A nanobody against a Desulfobotulus CoA-binding domain protein

A lysine stands on a helix of this CoA-binding domain-containing protein from Desulfobotulus, offering a charged tip and a long nonpolar stem. Beside it lie a tyrosine, a methionine and a pair of alanines, with loops and a second helix nearby. The structures came from models, and the effects on binding were predicted from them, not measured.

The target sequence was: MGKGRILKSDGDIQLALKNAKTIAVLGMSPKEERDSNRVGKYMMAAGYDLIPVNPAKGEILGLAVQEKIEDLEPGSVDILDVFRKSEDVAGHVDGAIALKPKLVWMQLGVENMEAAERLMEAGIDVIMDKCIKVEHARLVV

The starting nanobody was: QVQLQESGGGLVQAGGSLRLSCAASGSIFKNYIAGWYRQAPGKQREFVAISSRSRILYAGSVKGRFTISRDNAKNTVYLQMNSLEPEDTAVYYCNVFNIRGDYWGQGTQVTVSA

Computed backbone of the complex, before any changes:
């Protein structure tokens, strides 16, 4: 299995977005005013199958909330979209490797090179410090 | 700018039905989500239903009783509410969301008496 890459080119990012179907959102809030809710709602409008991940139980946008990424079936997610503080990303790396997404997307303001290196070593592509909604609107729409 | 106006609210006895309408004015960007939310007195606004091109989703509390639909020719979104219960009492808000914006109506009161 080859190493993953940090995707930086518009072509690579566009292709990743166009090929994805299922997005798990780590740190998705049930609160309408929070960016993780607004971004998730946008990606649902764009046609992606969304899996909210949040320690709190319940529903977000009518979707059952999964407590943690370790509860998801390996290989079931194309993009793991991370709304966590940069310093907290490392605690999710083992779970992300077990989940085997094609891409881990760290949202705008989220950047952790140590985590990215571990993910790439496991064959997972990485995007950091970009808003998936903004990039989708720019590159796909 | 998109403006949304809800109508069809009112007073109804438990077990009854109402149909809410949401008329949109202005230009709506394609590939939008239409939705309904509600806010009961003293509570936070909660999700009721959402319709996109690929999916229709409902809150668990209304599934099987409420149906969201839309008529694109009339630029109108509907919420058919059947088997109403007193806990459905709330102000109901129409929402249209797309890549250009997140638009809300002013709300319509629904009151379900025992």
């Amino acid at each position: 299995m080859g190493k993953g890459r940090i995707l930086k080119s518009d072509g690579d990012i566009q292709l990743a977005l166009k090929n994805a179907k299922t997005i798990a959102v780590l740190g998705m809030s049930p609160k309408e005013e929070r960016d993780s809710n607004r971004v998730g709602k946008y990606m649902m409008a764009a046609g992606y199958d969304l899996i909210p991940v949040n320690p709190a139980k319940g529903e977000i946008l009518g979707l059952a909330v999964q407590e943690k990424i370790e509860d998801l079936e390996p290989g079931s997610v194309d993009i793991l979209d991370v709304f966590r503080k940069s310093e907290d990303v490392a605690g999710h790396v083992d779970g992300a490797i077990a989940l085997k997404p094609k891409l881990v997307w760290m949202q705008l303001g989220v950047e952790n090179m140590e985590a990215a290196e571990r993910l790439m070593e496991a064959g997972i592509d990485v995007i950091m410090d970009k808003c998936i909604k903004v990039e989708h609107a720019r590159l796909v729409v | 700018q998109v403006q949304l106006q809800e109508s069809g609210g009112g007073l109804v006895q438990a077990g009854g039905s109402l149909r809410l309408s949401c008329a949109a004015s202005g230009s709506i960007f394609k590939n939008y989500i239409a939705g309904w939310y509600r806010q009961a007195p003293g509570k936070q606004r909660e999700f009721v239903a959402i319709s996109s091109r690929s999916r229709i989703l409902y809150a668990g509390s209304v599934k099987g009783r409420f149906t969201i639909s839309r008529d694109n020719a009339k630029n109108t979104v509907y919420l058919q509410m059947n088997s109403l219960e007193p806990e459905d009492t709330a102000v109901y808000y129409c929402n249209v969301f797309n890549i250009r914006g997140d638009y809300w109506g002013q709300g319509t009161q629904v009151t379900v008496s025992a």

Numbering runs sequentially along each chain, with no antibody scheme. At the start, the binder's N95, F97 and D102 in CDR3 gathered around that lysine, target K41, while its I33 in CDR1 lay against target K41, M44 and A45. Salt bridges joined binder R45 to target E32 and binder R55 to target D49. Every swap below is in the binder.

The first design was F97W+D102W, and predicted binding got far worse. F97 had rested against target K41 and Y42, and D102 had paired with the lysine's charge. No reliable pose emerged for the variant. Added bulk in CDR3 or the lost salt bridge could be responsible, and the starting design remained the current lead.

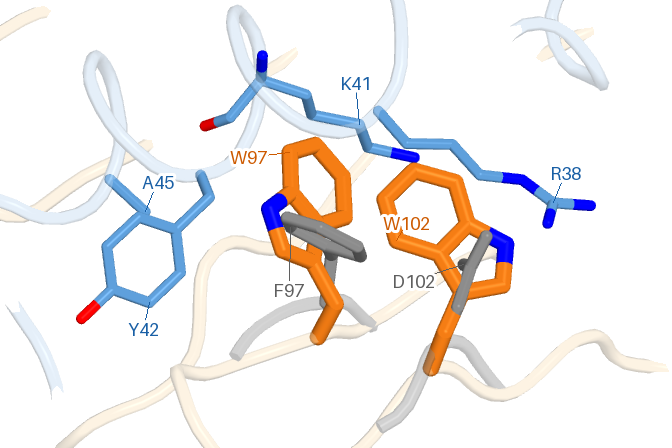
F97W+D102W laid onto the earlier pose near target K41 and Y42, with old side chains gray, new ones orange and target residues blue. Each close-up shows one of several predicted models, with close polar atoms joined by dashes; the text follows the consensus of the predictions, so the two can differ.

The takeaway for L57Y was that predicted binding improved. In CDR2, the leucine had touched target L63, and the tyrosine reached M44 as well. Framework Y37 also gained a hydrogen bond to target K41. The longer, flat side chain probably covered this nonpolar patch better, and it became part of the current lead.

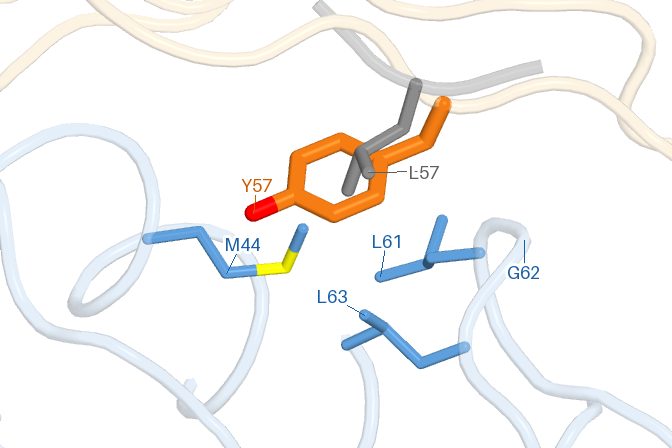
L57Y beside target M44 and L63.

For Y57W, the computed effect on binding was unfavorable. Tryptophan met the same target residues, M44 and L63, so the contacts did not explain the loss. The larger ring system may simply have fitted less well. Y57 stayed.

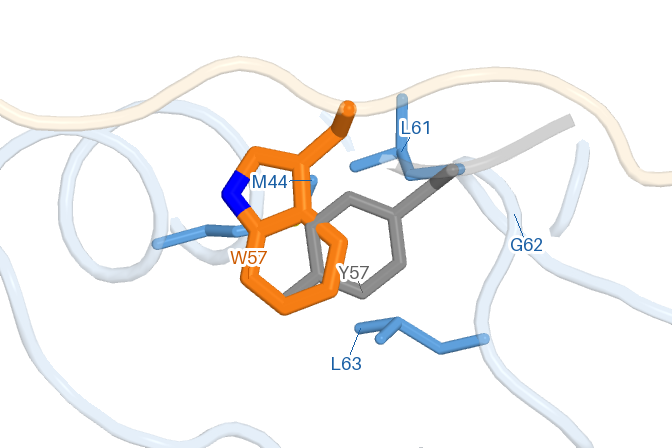
Y57W beside target M44 and L63.

When it came to I33F+I99A, modelled binding got far better. In the current lead, I33 touched only target A45, and I99 in CDR3 had no lasting contact. F33 spanned target Y42 and A45, and A99 settled against Y42. Binder Y37 also gained packing against target K41, and F97 against A45. A ring at one position and less bulk at the other plausibly let the loops sit closer to the helix, though their shares could not be separated. Both were carried forward.

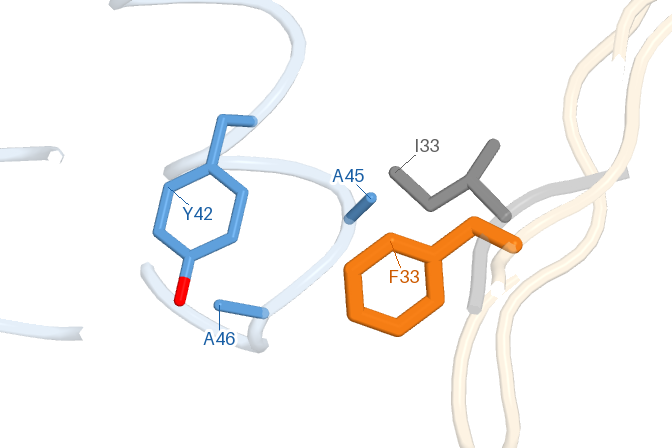
I33F near target Y42, A45 and A46, with the old binder laid onto the new pose.

With F33Y+Y57S+F97H+D102G, the takeaway was a steep deterioration in predicted binding. F33 and F97 had covered the target helix around A45, Y57 had lain on target M44 and L63 while hydrogen bonding to the M44 backbone, and D102 had by now paired with target R38. The variant could not be placed with confidence. It made the packing residues more polar and removed a charge, so no single cause stood out. The current lead was kept.

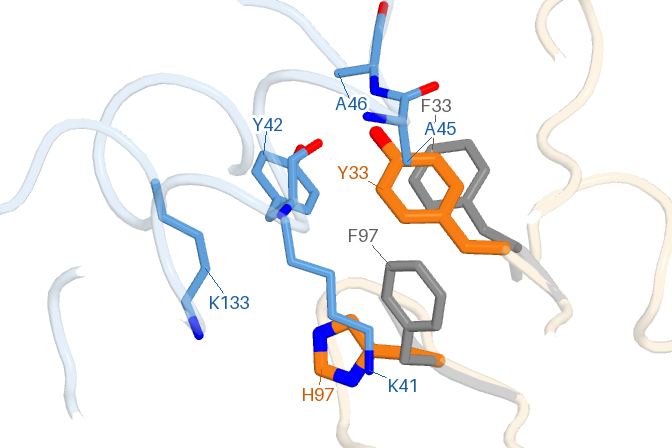
F33Y+F97H laid onto the earlier pose near target K41, Y42 and A45.

F33I+G101D had an unfavorable predicted effect. Back as isoleucine, residue 33 kept target A45 but lost Y42, and residue 101 in CDR3 made no consistent contact as either glycine or aspartate. Framework R45 and W104 gained packing on target E32, yet the design was dropped. Losing the ring seemed the likelier cause, although the aspartate could have altered the loop.

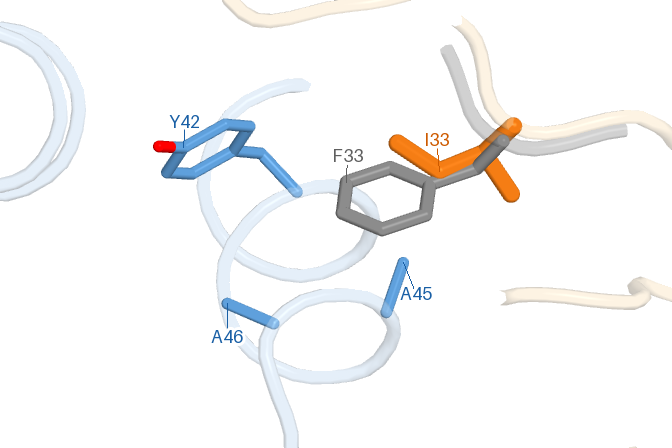
F33I beside target Y42 and A45.

As for F33R+Y58F, expected binding got far worse. The arginine touched target A45 and hydrogen bonded to its backbone, but gave up Y42. Residue 58 in CDR2 only grazed the target, at E59 and G62 before and G62 afterward. Binder S52 lost its hydrogen bond to the target A45 backbone, and R55 lost its hold on target G47. A positive charge close to target K41 may have unsettled the neighboring CDR2. Neither swap was kept.

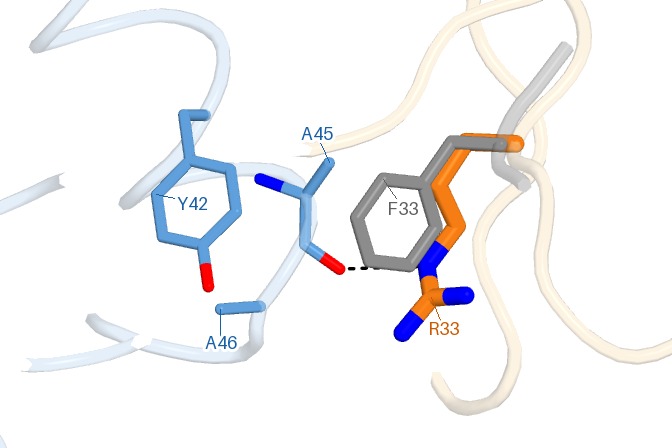
F33R beside target Y42, A45 and A46.

The upshot of A99Q was weaker predicted binding. Glutamine preserved the alanine's contact with target Y42 and extended to A137 on the second helix. The extra reach did not pay, perhaps because an amide was costly to tuck between these side chains without a hydrogen bond partner. A99 stayed.

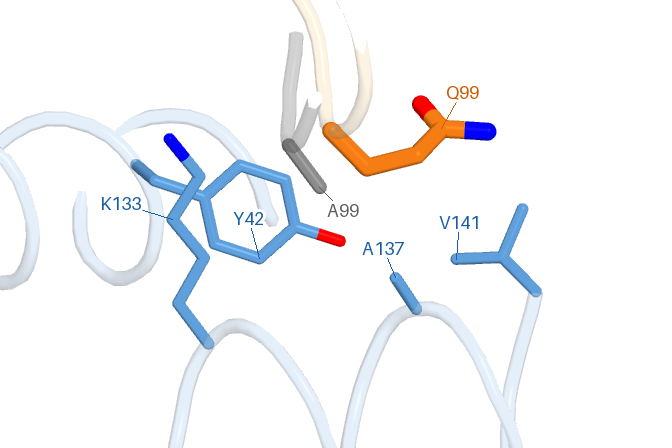
A99Q near target Y42 and A137.

For S52G+R53I+Y57S+A99P, the modelled effect was unfavorable. In CDR2, glycine gave up the serine's hydrogen bond and only brushed target A45, while residue 53, previously without a stable contact, bonded backbone to backbone with A45 and leaned on A46. S57 kept target M44 but lost L63, moving its hydrogen bond from the M44 backbone to that of L61. P99 added target A137 to Y42. Binder I50 gained M44, but Y37's packing on K41, R55's on G47 and the D102 salt bridge to target R38 all went. The losses apparently outweighed the gains, and the current lead stood.

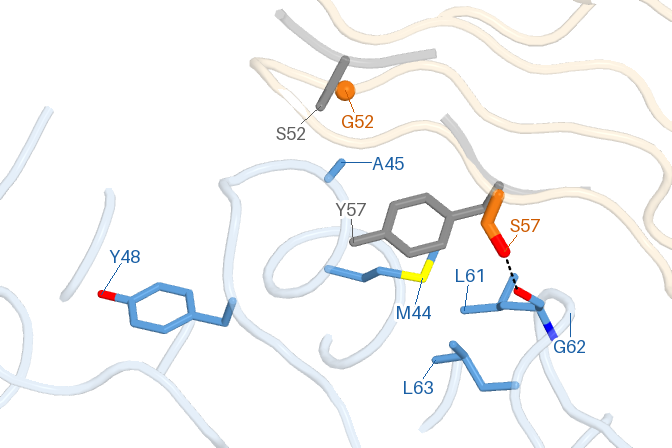
Y57S+S52G near target M44, A45, L61 and L63.

When it came to F33M+A59V+F97L+A99N, predicted binding fell sharply. M33 lay along target K41, M44 and A45 but left Y42, L97 traded target A45 for Y42 while keeping K41, and N99 moved from Y42 to V141. Binder residue 59 was marginal before and after. D102 paired with target K41, but binder Y37, S52 and R55 each lost contacts. Flexible aliphatic chains may have been poor substitutes for rings on this helix, though no swap was isolated. None was retained.

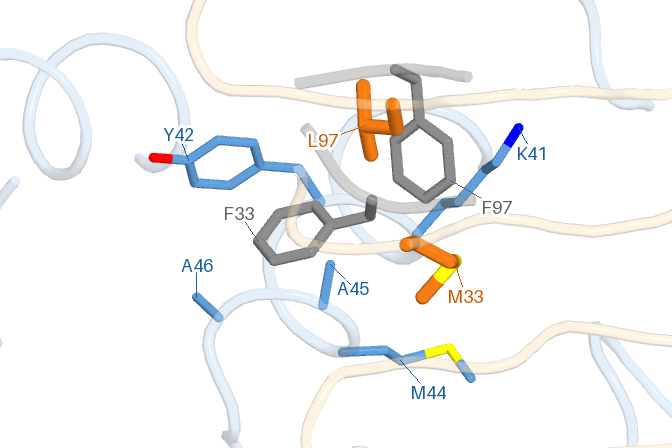
F33M+F97L near target K41, Y42, M44 and A45.

The takeaway for S52G+I56N+R100Y+G101L was that computed binding improved. G52 again surrendered the serine's hydrogen bond to target A45, and binder R53 took up a backbone-to-backbone bond with A45 and packed against A46. Y100 reached target A137, where the arginine had held nothing steadily, while residues 56 and 101 still lacked regular partners. Binder W104 gained target E32, though R55 lost packing on G47 and Y57 on L63. Glycine may have let CDR2 approach the helix end more closely, but the credit belonged to the set, which became the current lead.

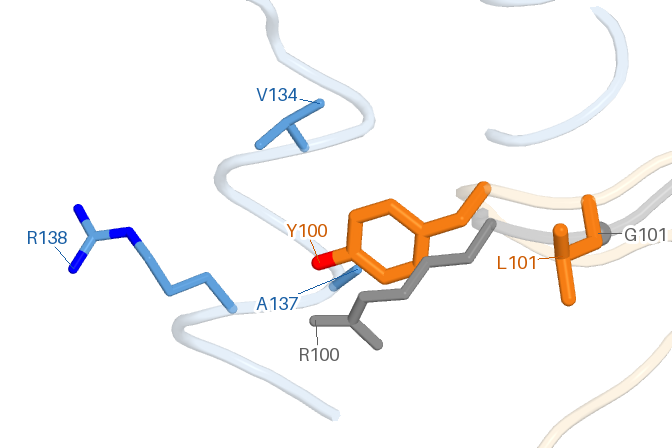
R100Y+G101L near target V134, A137 and R138.

The predicted effect of N31L+G52W+A99M+Y100L was strongly unfavorable. N31 in CDR1 had no settled partner, G52 skimmed target A45, A99 nestled against target Y42 and K133 with a backbone hydrogen bond to the latter, and Y100 touched A137. The variant yielded no trustworthy pose. Crowding at 52 or 99 was a reasonable suspicion, and the design was set aside.

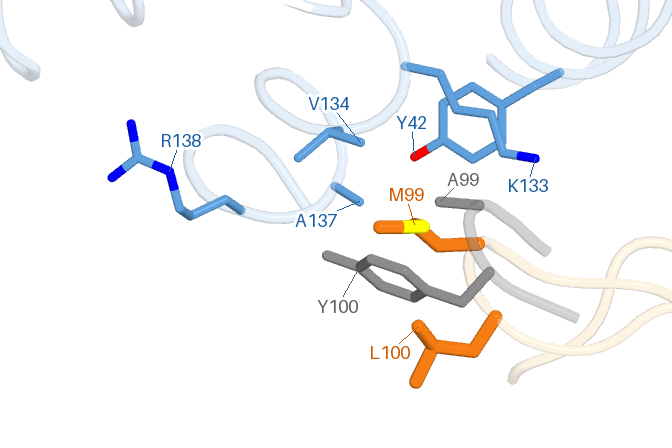
A99M+Y100L near target Y42, K133 and A137.

With N31L+Y57F, expected binding stayed about where it was. Residue 31 remained uninvolved, and phenylalanine kept the packing on target M44 while losing the hydrogen bond to its backbone. That suggested the ring mattered more than the hydroxyl, unless the leucine masked a loss. The current lead was unchanged.

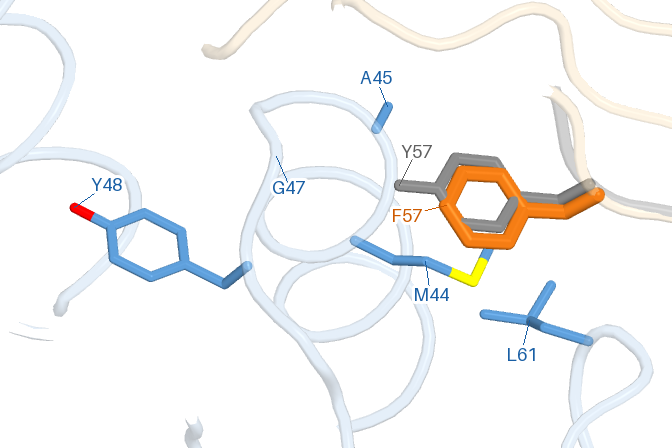
N31L+Y57F, showing Y57F beside target M44.

The upshot of G52F was that predicted binding deteriorated badly. Phenylalanine, like glycine, hardly touched target A45. Binder R53, however, lost its backbone bond to A45 and its packing on A46, and R55 lost the salt bridge to target D49, regaining only contact with G47. The ring probably displaced CDR2 without finding a surface of its own. G52 stayed.

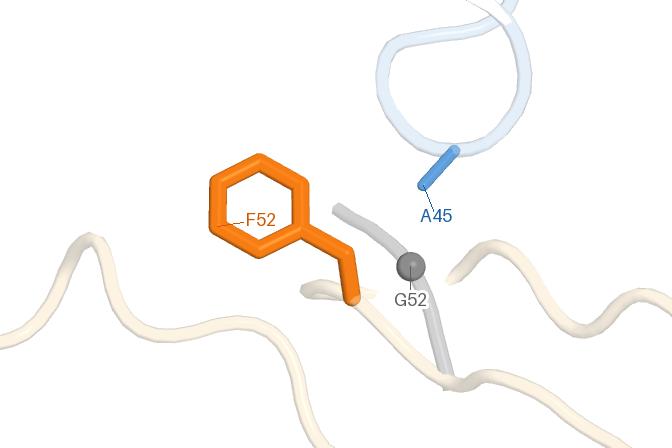
G52F beside target A45, with the old binder laid onto the new pose.

For Y100G, the modelled effect was essentially nil. The contact with target A137 disappeared, as did that between binder W104 and target E32. The tyrosine therefore seemed to contribute little, which pointed to its companion swaps as the source of the earlier gain. The current lead kept Y100.

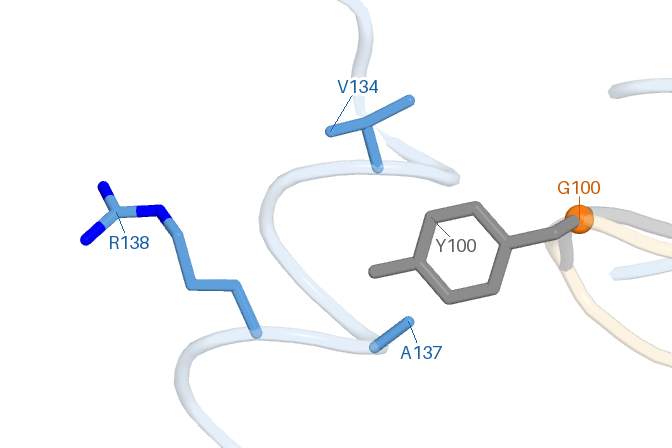
Y100G near target V134, A137 and R138.

The best design overall carried I33F+S52G+I56N+L57Y+I99A+R100Y+G101L. It had a confidently modelled interface and was predicted to bind far better than the start.

Its sequence was: QVQLQESGGGLVQAGGSLRLSCAASGSIFKNYFAGWYRQAPGKQREFVAISGRSRNYYAGSVKGRFTISRDNAKNTVYLQMNSLEPEDTAVYYCNVFNAYLDYWGQGTQVTVSA

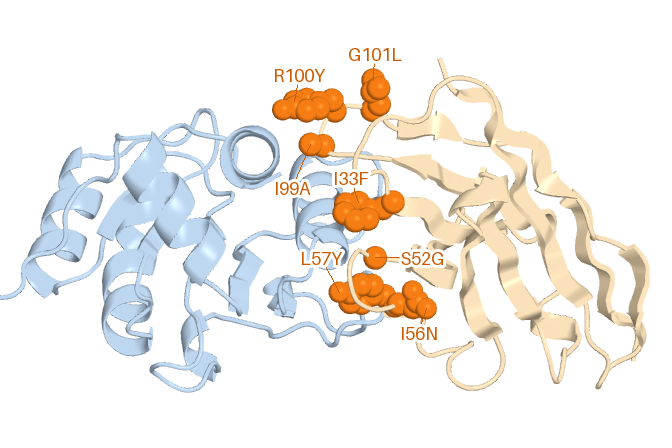
The final complex, with the target pale blue, the binder pale orange and side chains that differ from the start as orange spheres.

For this target, the predictions favor rings laid against the helix from K41 to A46. That means phenylalanine at binder 33 over target Y42 and A45, phenylalanine at 97 against K41 and A45, and tyrosine or phenylalanine at 57 on M44, although the case for 33 and 97 rests on combined swaps. They favor small residues where the loops come close, with alanine at binder 99 and glycine at 52. Polar partners accompany the best model: binder Y37 and N95 for target K41, R45 for target E32, R55 for target D49, and the R53 backbone for target A45. Position 100 appears tolerant. The predictions argue against a bulky ring at 52, tryptophan at 57 and glutamine at 99, and less directly against replacing the rings at 33 and 97.